Student: What is the target, and where does the antibody sit on it?

Tutor: It is a bacterial UPF0175 family protein, possibly just one domain. The site is mostly helical and mixes charged side chains, many acidic, with hydrophobic patches. All structures and binding outcomes here are computed, not measured.

Student: The target sequence is: MKTEKITFNVPEDVLASLKVGVKGLELDMRRFLALQYFKKKRLSMGKAAKLAGMNRFDFMDFLVSEGVVLFDYDESAVGEELEGVKRLGELIS

The starting Fv, numbered sequentially along each chain, is: VH: QVQLVQSGAEVKKPGSSVKVSCKASGYEFEGYSISWVRQAPGQGLEYLGIILPNNGYTNYNEKFKGRVTITADKSTSTAYMELSSLRSEDTAVYYCARSPALFGGINFNFRVWGQGTMVTVSS VL: DVVMTQSPLSLPVTLGQPASISCRSSQSLVRSNGITELYWFQQRPGQSPRRLIYKGSTLSSGVPDRFSGSGSGTDFTLKISRVEAEDVGVYYCMQGIQSPPTFGQGTKLEIK

Co-folded model of the target and the binder:
């Protein structure tokens, strides 16, 4: 799979204030951004999970922890990714 | 596959210490906390403490009065729990469990559990 | 610490019948953002705990929909609409709103 790298500097005093470390900040940024793109219907569940660096089940768990109600969703529903996004979007709004 | 694999059973004498390991795989180790929970034979569940591997932050149940130390090794994706000054009432199965560590916050959703480690304290 | 109180502590149930487990907390489990920090775990004989319900009423992945959670504030209920043989075990509620997280005493579900 082809990938692209995004690189930018973070001021050390900002990192110190957040107390999550460089890797922790990267994960926070990816997860929060993935959440927003999913809620705004810019990314499917599967692609948002990829951006977040999470497997599908961890991403679903993350969505619920952020106030999204999950609804009868499991791995056997592979073809329901679009419908799952629709259901989640309805529950978030 | 997300997995937490713990070290094997231990038999210890009163007054000694035990160190249990919890090796994580299948996920970004620094994105999740590891908590330790124990269960005495025939009893309920009791929280010991948590570590956030990304920054080393720990929080302990005050009931253990400084007897518990939790550490993590990011290079091996392994958390450790050490309980010192062992007493017979510390005989229990010790579990590690994982929760998200978002924004440096503590939460306890405990989606994934290790298989448990029996620690027996007897003279 | 938040005290979690379960009832009943022993629950014999006829196969195929419903079961209900109550859990009460000594203080509200609802955060200011409206999220409820109440969890249910199942522990089958000889196994690690398994999360059934999180954030009050959300079913964990892979948990059959005959399980449901409900409640508000300080009073919570886990329901099994039709008990199956595989449901034998001990059920724990837990609060996650503050450290230390605390568990109910457990409810042992048995088939009679």
């Amino acid at each position: 799979m082809k990938t692209e790298k995004i690189t930018f500097n973070v001021p050390e005093d900002v990192l110190a204030s957040l107390k999550v470390g460089v890797k922790g900040l990267e994960l926070d940024m990816r997860r929060f951004l993935a959440l927003q793109y999913f809620k705004k219907k810019r990314l499917s569940m599967g692609k948002a999970a990829k951006l977040a660096g999470m497997n599908r089940f961890d991403f679903m768990d993350f969505l619920v922890s952020e106030g999204v109600v999950l609804f009868d969703y499991d791995e056997s529903a592979v073809g329901e990714e679009l419908e799952g996004v629709k259901r989640l979007g309805e529950l978030i709004s | 596959q997300v997995q937490l694999v713990q070290s094997g059973a231990e038999v210890k004498k009163p007054g000694s210490s035990v160190k249990v390991s919890c090796k994580a795989s299948g996920y970004e180790f620094e994105g999740y906390s590891i908590s330790w929970v124990r269960q005495a034979p025939g009893q309920g569940l009791e929280y010991l403490g948590i570590i956030l591997p990304n920054n080393g932050y720990t929080n302990y149940n005050e009931k253990f009065k400084g007897r518990v130390t939790i550490t993590a090794d990011k290079s091996t994706s392994t958390a450790y729990m050490e309980l010192s000054s062992l007493r017979s009432e510390d005989t229990a199965v010790y579990y590690c469990a994982r929760s998200p560590a978002l924004f440096g916050g503590i939460n306890f959703n405990f989606r994934v559990w290790g298989q448990g480690t029996m620690v027996t304290v007897s003279s | 610490d938040v005290v979690m109180t379960q009832s009943p502590l022993s629950l014999p149930v006829t196969l195929g019948q419903p079961a209900s487990i109550s859990c009460r907390s000594s203080q509200s489990l609802v955060r200011s953002n409206g999220i409820t920090e109440l969890y249910w775990f199942q522990q089958r004989p000889g196994q690690s705990p398994r999360r059934l319900i999180y954030k009050g009423s959300t079913l964990s992945s892979g948990v059959p929909d005959r399980f449901s959670g409900s409640g508000s504030g300080t009073d919570f209920t886990l329901k099994i609409s039709r008990v199956e043989a595989e449901d034998v075990g001990v059920y724990y509620c837990m609060q996650g709103i503050q450290s230390p997280p605390t568990f109910g005493q457990g409810t042992k579900l048995e088939i009679k």

What happens with tyrosine in place of VL Thr58?

Tutor: That CDR-L2 threonine rests against target Val64. Predicted binding is essentially unchanged, so the start remains the working design. Tyrosine touches the same valine, and its ring gains no steady new partner.

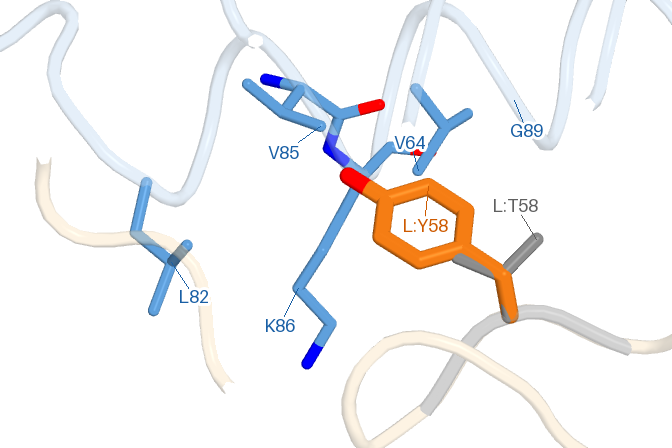
Tyrosine in place of VL Thr58, overlaid near target Val64, Leu82 and Val85, with the old side chain gray, the new one orange and target residues blue. In every panel, a dashed line is a polar contact in that particular model; the text goes by what most predictions agree on, which may be fewer bonds.

Student: What about leucine in place of VH Glu30, with isoleucine in place of VH Phe103?

Tutor: Glu30, in CDR-H1, touches target Lys23. Phe103, in CDR-H3, lies against target Asp28 and Phe32, and its backbone hydrogen-bonds to that aspartate. Predicted binding is much weaker. No reliable pose emerges, and the effects of losing the charge and the ring cannot be separated.

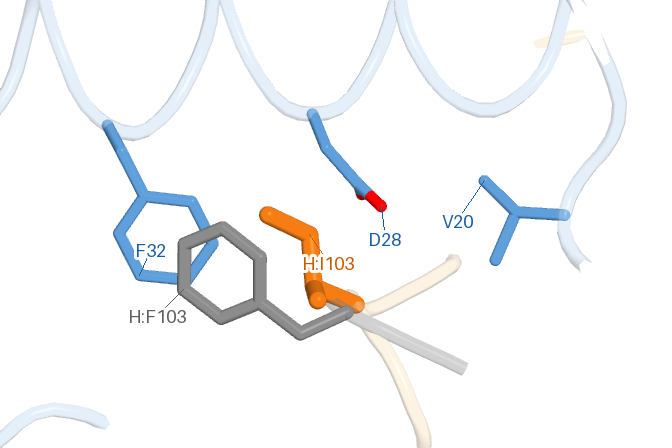
Isoleucine in place of VH Phe103, with target Val20, Asp28 and Phe32.

Student: And phenylalanine in place of VH Glu28?

Tutor: This CDR-H1 glutamate forms a salt bridge with target Lys23 and touches target Leu27. Predicted binding is reduced. The pose is uncertain, but a neutral ring cannot pair with the lysine's charge, which is a likely cost.

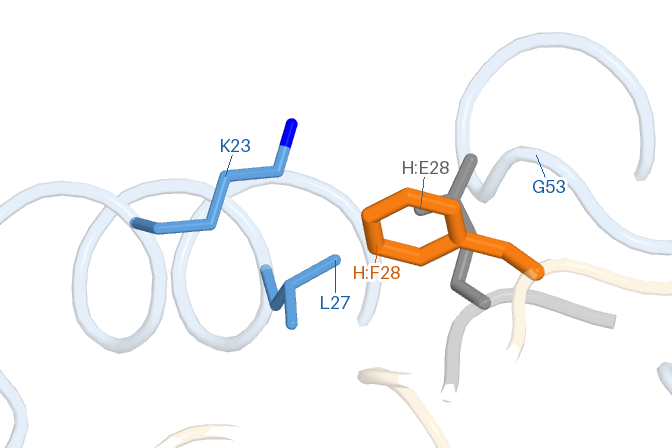
Phenylalanine in place of VH Glu28, with target Lys23, Leu27 and Gly53.

Student: How does asparagine in place of VL Ser61 fare?

Tutor: The serine, in CDR-L2, sits against target Phe57. The substitution leaves predicted binding about the same. Asparagine keeps that contact, so either small polar residue seems to fit. The working design retains serine.

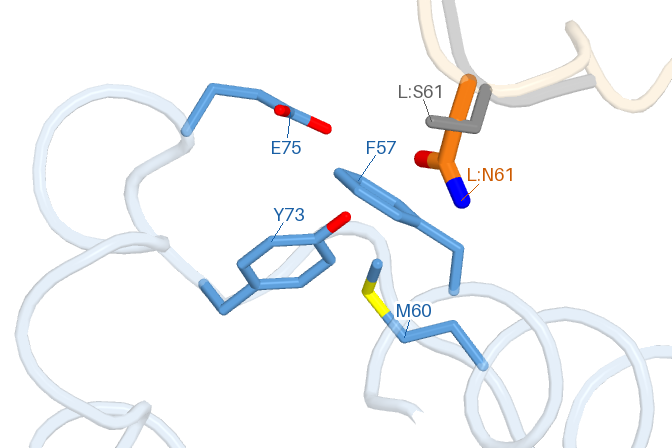
Asparagine in place of VL Ser61, with target Phe57, Met60, Tyr73 and Glu75.

Student: What does serine in place of VH Gly31 do?

Tutor: The backbone of this CDR-H1 glycine hydrogen-bonds to target Arg31. Predicted binding is sharply reduced, and the antibody cannot be placed with confidence. Glycine takes little room and allows unusual backbone angles, so even a small side chain may disturb the loop.

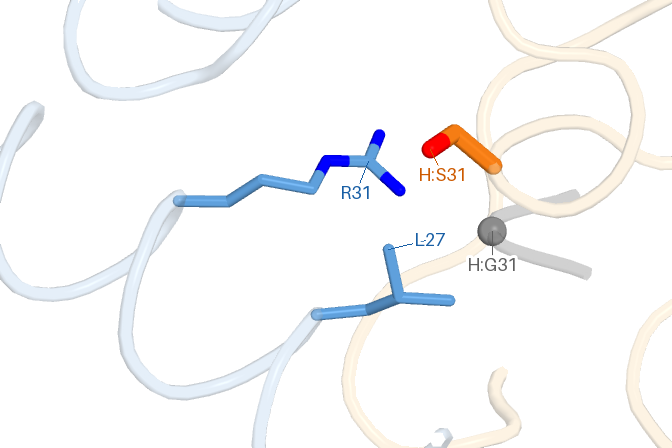
Serine in place of VH Gly31, with target Leu27 and Arg31.

Student: Suppose a design has serine in place of VH Tyr32 and arginine in place of VH Pro100?

Tutor: Tyr32, in CDR-H1, hydrogen-bonds to target Asp58, while Pro100, in CDR-H3, only grazes target Asp61. Together the substitutions make predicted binding far weaker. There is no dependable pose to inspect; losing the tyrosine, accommodating a bulky arginine, or both could be responsible.

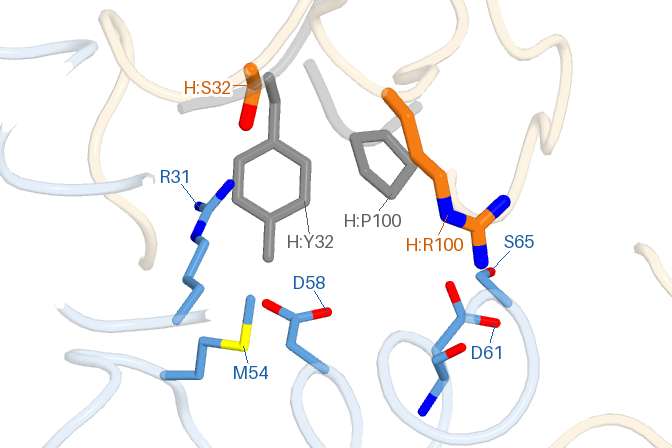
Serine in place of VH Tyr32 and arginine in place of VH Pro100, overlaid on the earlier pose near target Arg31, Asp58 and Asp61.

Student: What about phenylalanine in place of VH Leu102?

Tutor: This CDR-H3 leucine nestles against target Arg31 and Phe62. Predicted binding is improved, and this becomes the working design. Phenylalanine keeps both contacts and also reaches target Phe32. Its broad, flat ring probably fills this aromatic patch more fully.

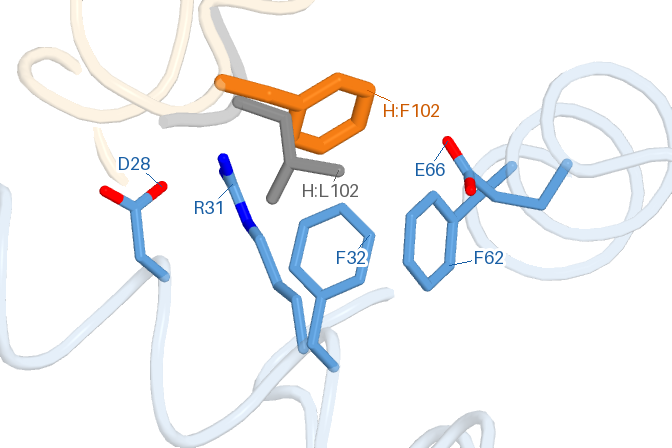
Phenylalanine in place of VH Leu102, with target Arg31, Phe32 and Phe62.

Student: And arginine in place of VH Tyr32, plus serine in place of VH Arg111?

Tutor: Both original residues engage target Asp58, the tyrosine by a hydrogen bond and the CDR-H3 arginine by a salt bridge. Arg111 also touches target Asp61. Predicted binding is greatly reduced, with no trustworthy pose. Changing two partners of one aspartate may be too disruptive, though neither substitution can be blamed individually.

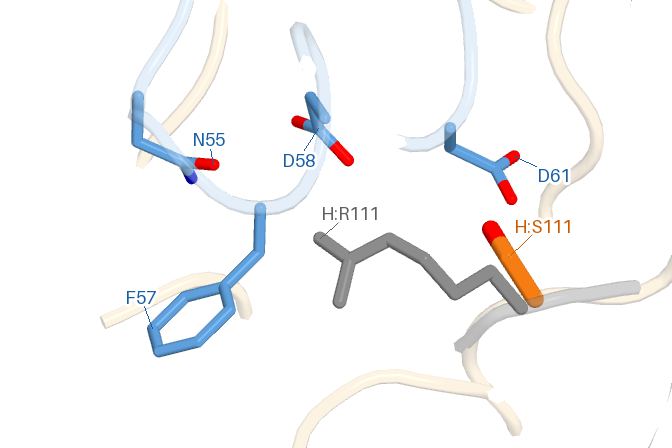
Serine in place of VH Arg111, overlaid on the earlier pose near target Phe57, Asp58 and Asp61.

Student: What follows from methionine in place of VH Gly104?

Tutor: This CDR-H3 glycine just brushes target Val20. The design has much weaker predicted binding. Methionine finds no steady partner, and VH Phe102 loses target Phe32. Other contacts appear: VH Tyr32 against target Asp58, VH Phe103 against target Val20, and a salt bridge from VH Arg111 to target Asp61. The contacts alone therefore do not explain the drop; perhaps the loop's shape depends on glycine.

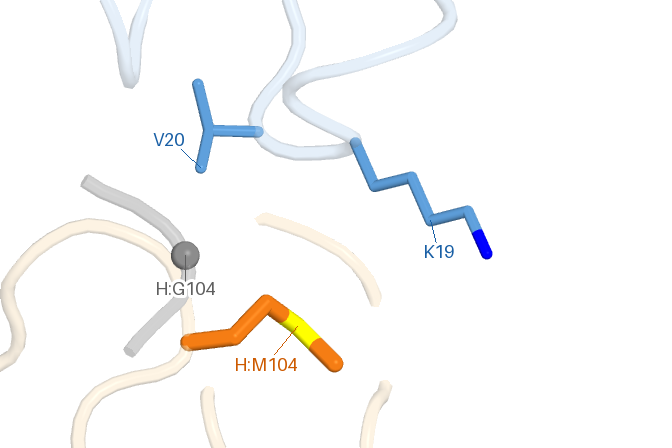
Methionine in place of VH Gly104, with target Lys19 and Val20.

Student: How about aspartate in place of VH Asn107?

Tutor: That CDR-H3 asparagine has no consistent target contact. Predicted binding is weaker. Aspartate skims target Ser65, while VH Phe102 gains target Met54 and VH Arg111 forms a salt bridge with target Asp61. Those gains do not account for the result, but added negative charge may be unwelcome near this acidic surface.

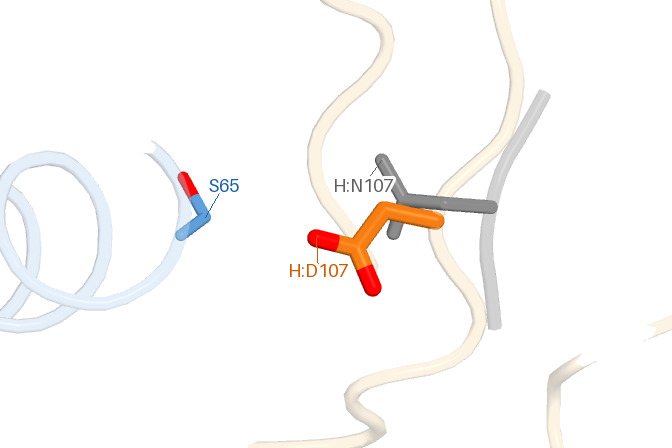
Aspartate in place of VH Asn107, with target Ser65.

Student: What happens with asparagine in place of both VH Pro100 and VH Arg111?

Tutor: In the working design, the proline has no steady contact, and the arginine pairs with target Asp58 and touches target Asp61. Predicted binding is stronger, so both substitutions are carried forward.

VH Asn111 hydrogen-bonds to target Asp61, and VH Asn100 lightly touches target Met54 and Phe62. VH Phe102 now also reaches target Asp28 and Glu66, and VH Asn109 gains a hydrogen bond to target Ser65, although VL Tyr54 loses its bond to target Asp61. CDR-H3 may settle more snugly, outweighing the lost salt bridge. The credit belongs to the pair.

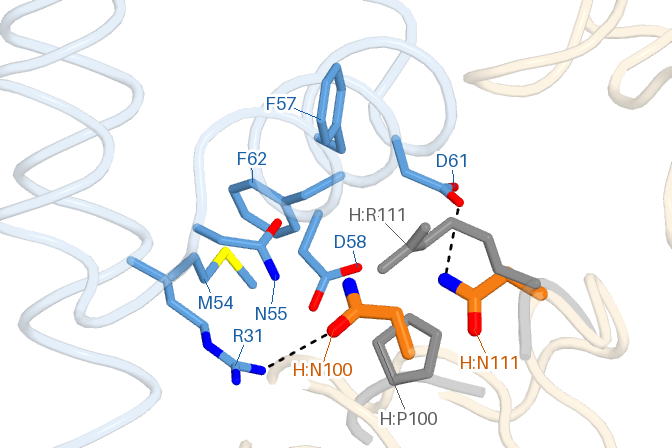
Asparagine in place of VH Pro100 and VH Arg111, with target Met54, Asp58, Asp61 and Phe62.

Student: And phenylalanine in place of VH Arg98?

Tutor: This arginine, at the base of CDR-H3, makes a salt bridge with target Asp58. Predicted binding is far weaker, and the placement becomes uncertain. A likely reason is that the aspartate loses its remaining positive partner on the antibody.

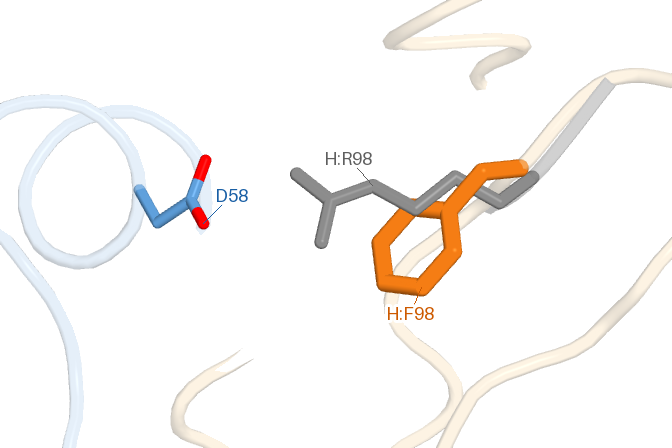
Phenylalanine in place of VH Arg98, overlaid on the earlier pose beside target Asp58.

Student: What about arginine in place of VH Phe103, with alanine in place of VL Lys55?

Tutor: Phe103 lies against target Asp28 and Phe32, and the CDR-L2 lysine against target Val64 and Ser65. There is a large reduction in predicted binding. The pose shifts: arginine keeps only the backbone bond to target Asp28, alanine hardly reaches target Val64, and VH Asn109 loses its hydrogen bond to target Asp61. Poorer packing by either chain could contribute.

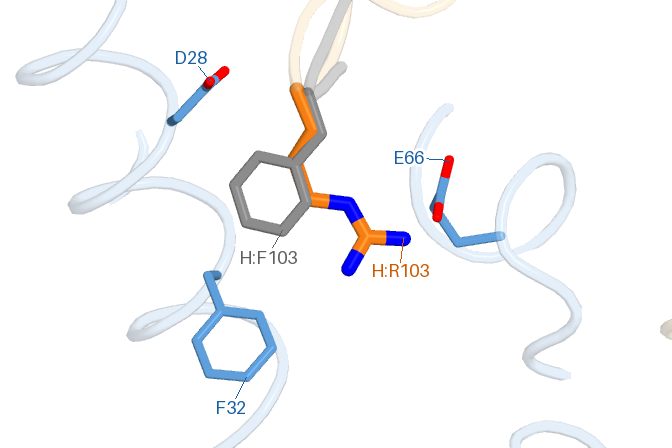
Arginine in place of VH Phe103, with target Asp28, Phe32 and Glu66.

Student: And aspartate in place of VH Phe102, with lysine in place of VH Phe103?

Tutor: Both rings contact target Asp28 and Phe32, and Phe102 also meets target Arg31, Phe62 and Glu66. Predicted binding is severely reduced, and no convincing pose is found. Despite the charges around it, this patch probably needs hydrophobic partners, since burying charged groups means stripping away their water.

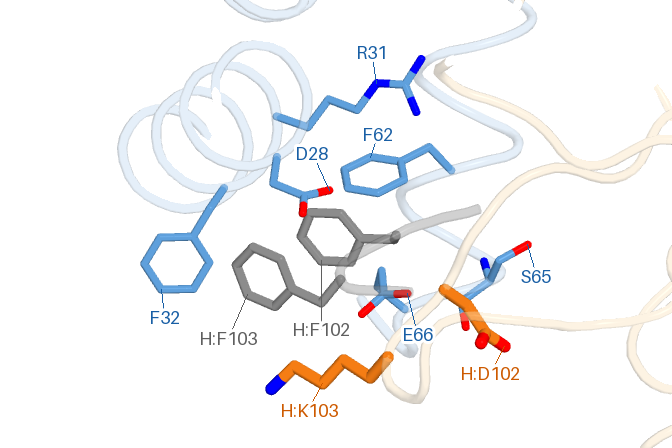
Aspartate in place of VH Phe102 and lysine in place of VH Phe103, overlaid on the earlier pose near target Asp28, Arg31, Phe32 and Phe62.

Student: What does lysine in place of VH Gly105 do?

Tutor: This CDR-H3 glycine makes no lasting contact with the target. Predicted binding is improved, and lysine joins the working design. It has no steady partner either, so contacts do not explain the gain. Longer-range attraction to the acidic site or an effect on loop shape is possible.

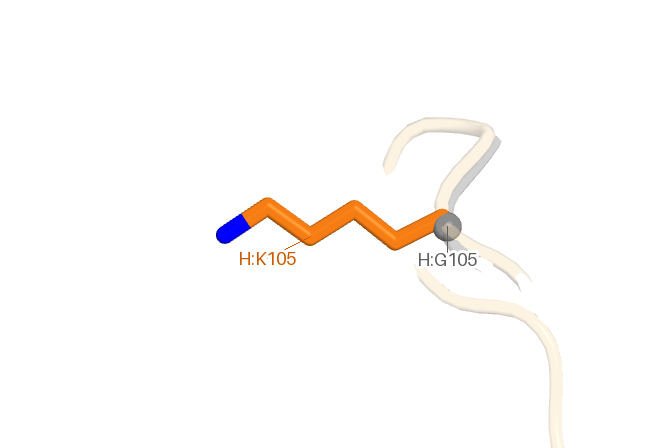
Lysine in place of VH Gly105, with no target residue close enough to draw.

Student: How does leucine in place of VH Phe103 compare?

Tutor: The phenylalanine still touches target Asp28 and Phe32, with its backbone bonded to the aspartate. Predicted binding is about unchanged. Leucine keeps both interactions with target Asp28 but loses target Phe32, suggesting that a ring is not essential here. The working design keeps phenylalanine.

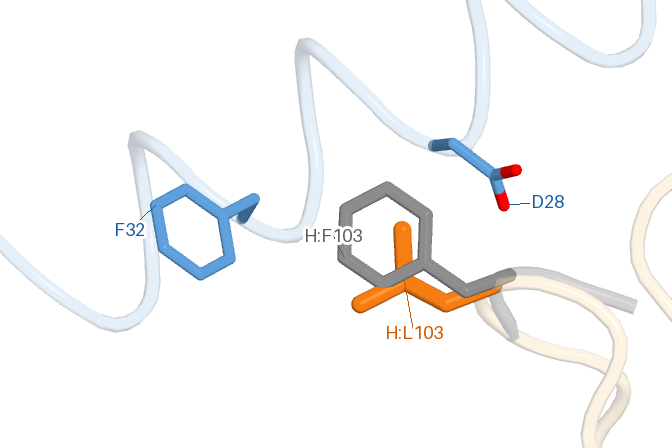
Leucine in place of VH Phe103, with target Asp28 and Phe32.

Student: What about tyrosine in place of VH Phe103, with serine in place of VH Asn111?

Tutor: Phe103 has those same contacts, while Asn111 touches and hydrogen-bonds to target Asp61. Predicted binding is weaker for this pair. Tyrosine holds target Asp28 but loses target Phe32, and serine only grazes target Asp61. Leucine gives up that same ring contact without evident cost, so the missing hydrogen bond or tyrosine's added hydroxyl seems a likelier cause, though neither is isolated.

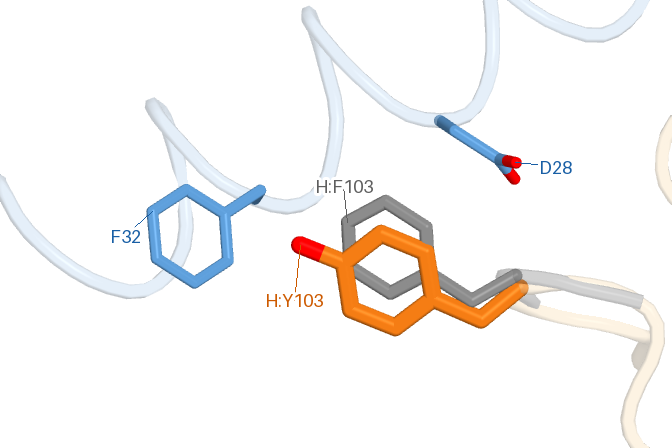
Tyrosine in place of VH Phe103, with target Asp28 and Phe32.

Student: Which design ranks highest overall?

Tutor: The one carrying VH Asn100, Phe102, Lys105 and Asn111, with VL unaltered. Its predicted binding is far stronger than the start's, and its interface is modelled with confidence. Its sequence is: VH: QVQLVQSGAEVKKPGSSVKVSCKASGYEFEGYSISWVRQAPGQGLEYLGIILPNNGYTNYNEKFKGRVTITADKSTSTAYMELSSLRSEDTAVYYCARSNAFFGKINFNFNVWGQGTMVTVSS VL: DVVMTQSPLSLPVTLGQPASISCRSSQSLVRSNGITELYWFQQRPGQSPRRLIYKGSTLSSGVPDRFSGSGSGTDFTLKISRVEAEDVGVYYCMQGIQSPPTFGQGTKLEIK

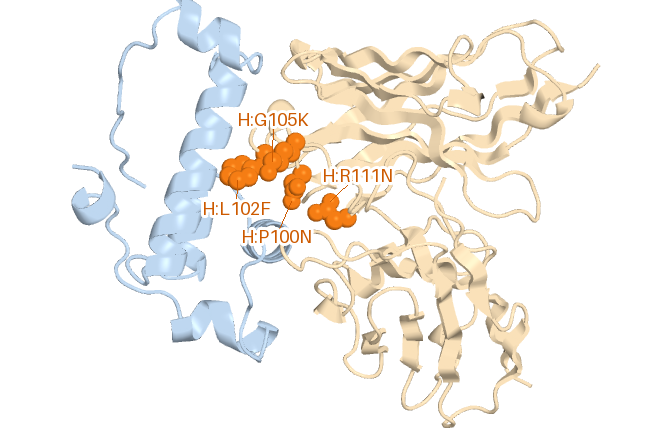
The whole final complex, with the target pale blue, the antibody pale orange and side chains that differ from the start as orange spheres.

Student: So what does this target want from a binder?

Tutor: The predictions favor a hydrophobic CDR-H3 tip over target Phe32 and Phe62, with phenylalanine at VH 102 and phenylalanine or leucine at VH 103. Around it, they favor matched charges: VH Glu28 for target Lys23, and VH Arg98 for target Asp58. They also prefer asparagines together at VH 100 and 111, the latter joining VH Asn109 in hydrogen-bonding to target Asp61, and lysine at VH 105 for unclear reasons.

VL supplies a salt bridge from its Arg51 to target Asp61, and CDR-L2 packing over target Phe57, Val64 and Ser65, with some latitude at VL 58 and 61.

The predictions argue against charging the hydrophobic tip, trading VH Glu28 or Arg98 for a ring, or placing an acid at VH 107. They also favor keeping glycine at VH 31 and 104, where the loops may need its small size or flexibility.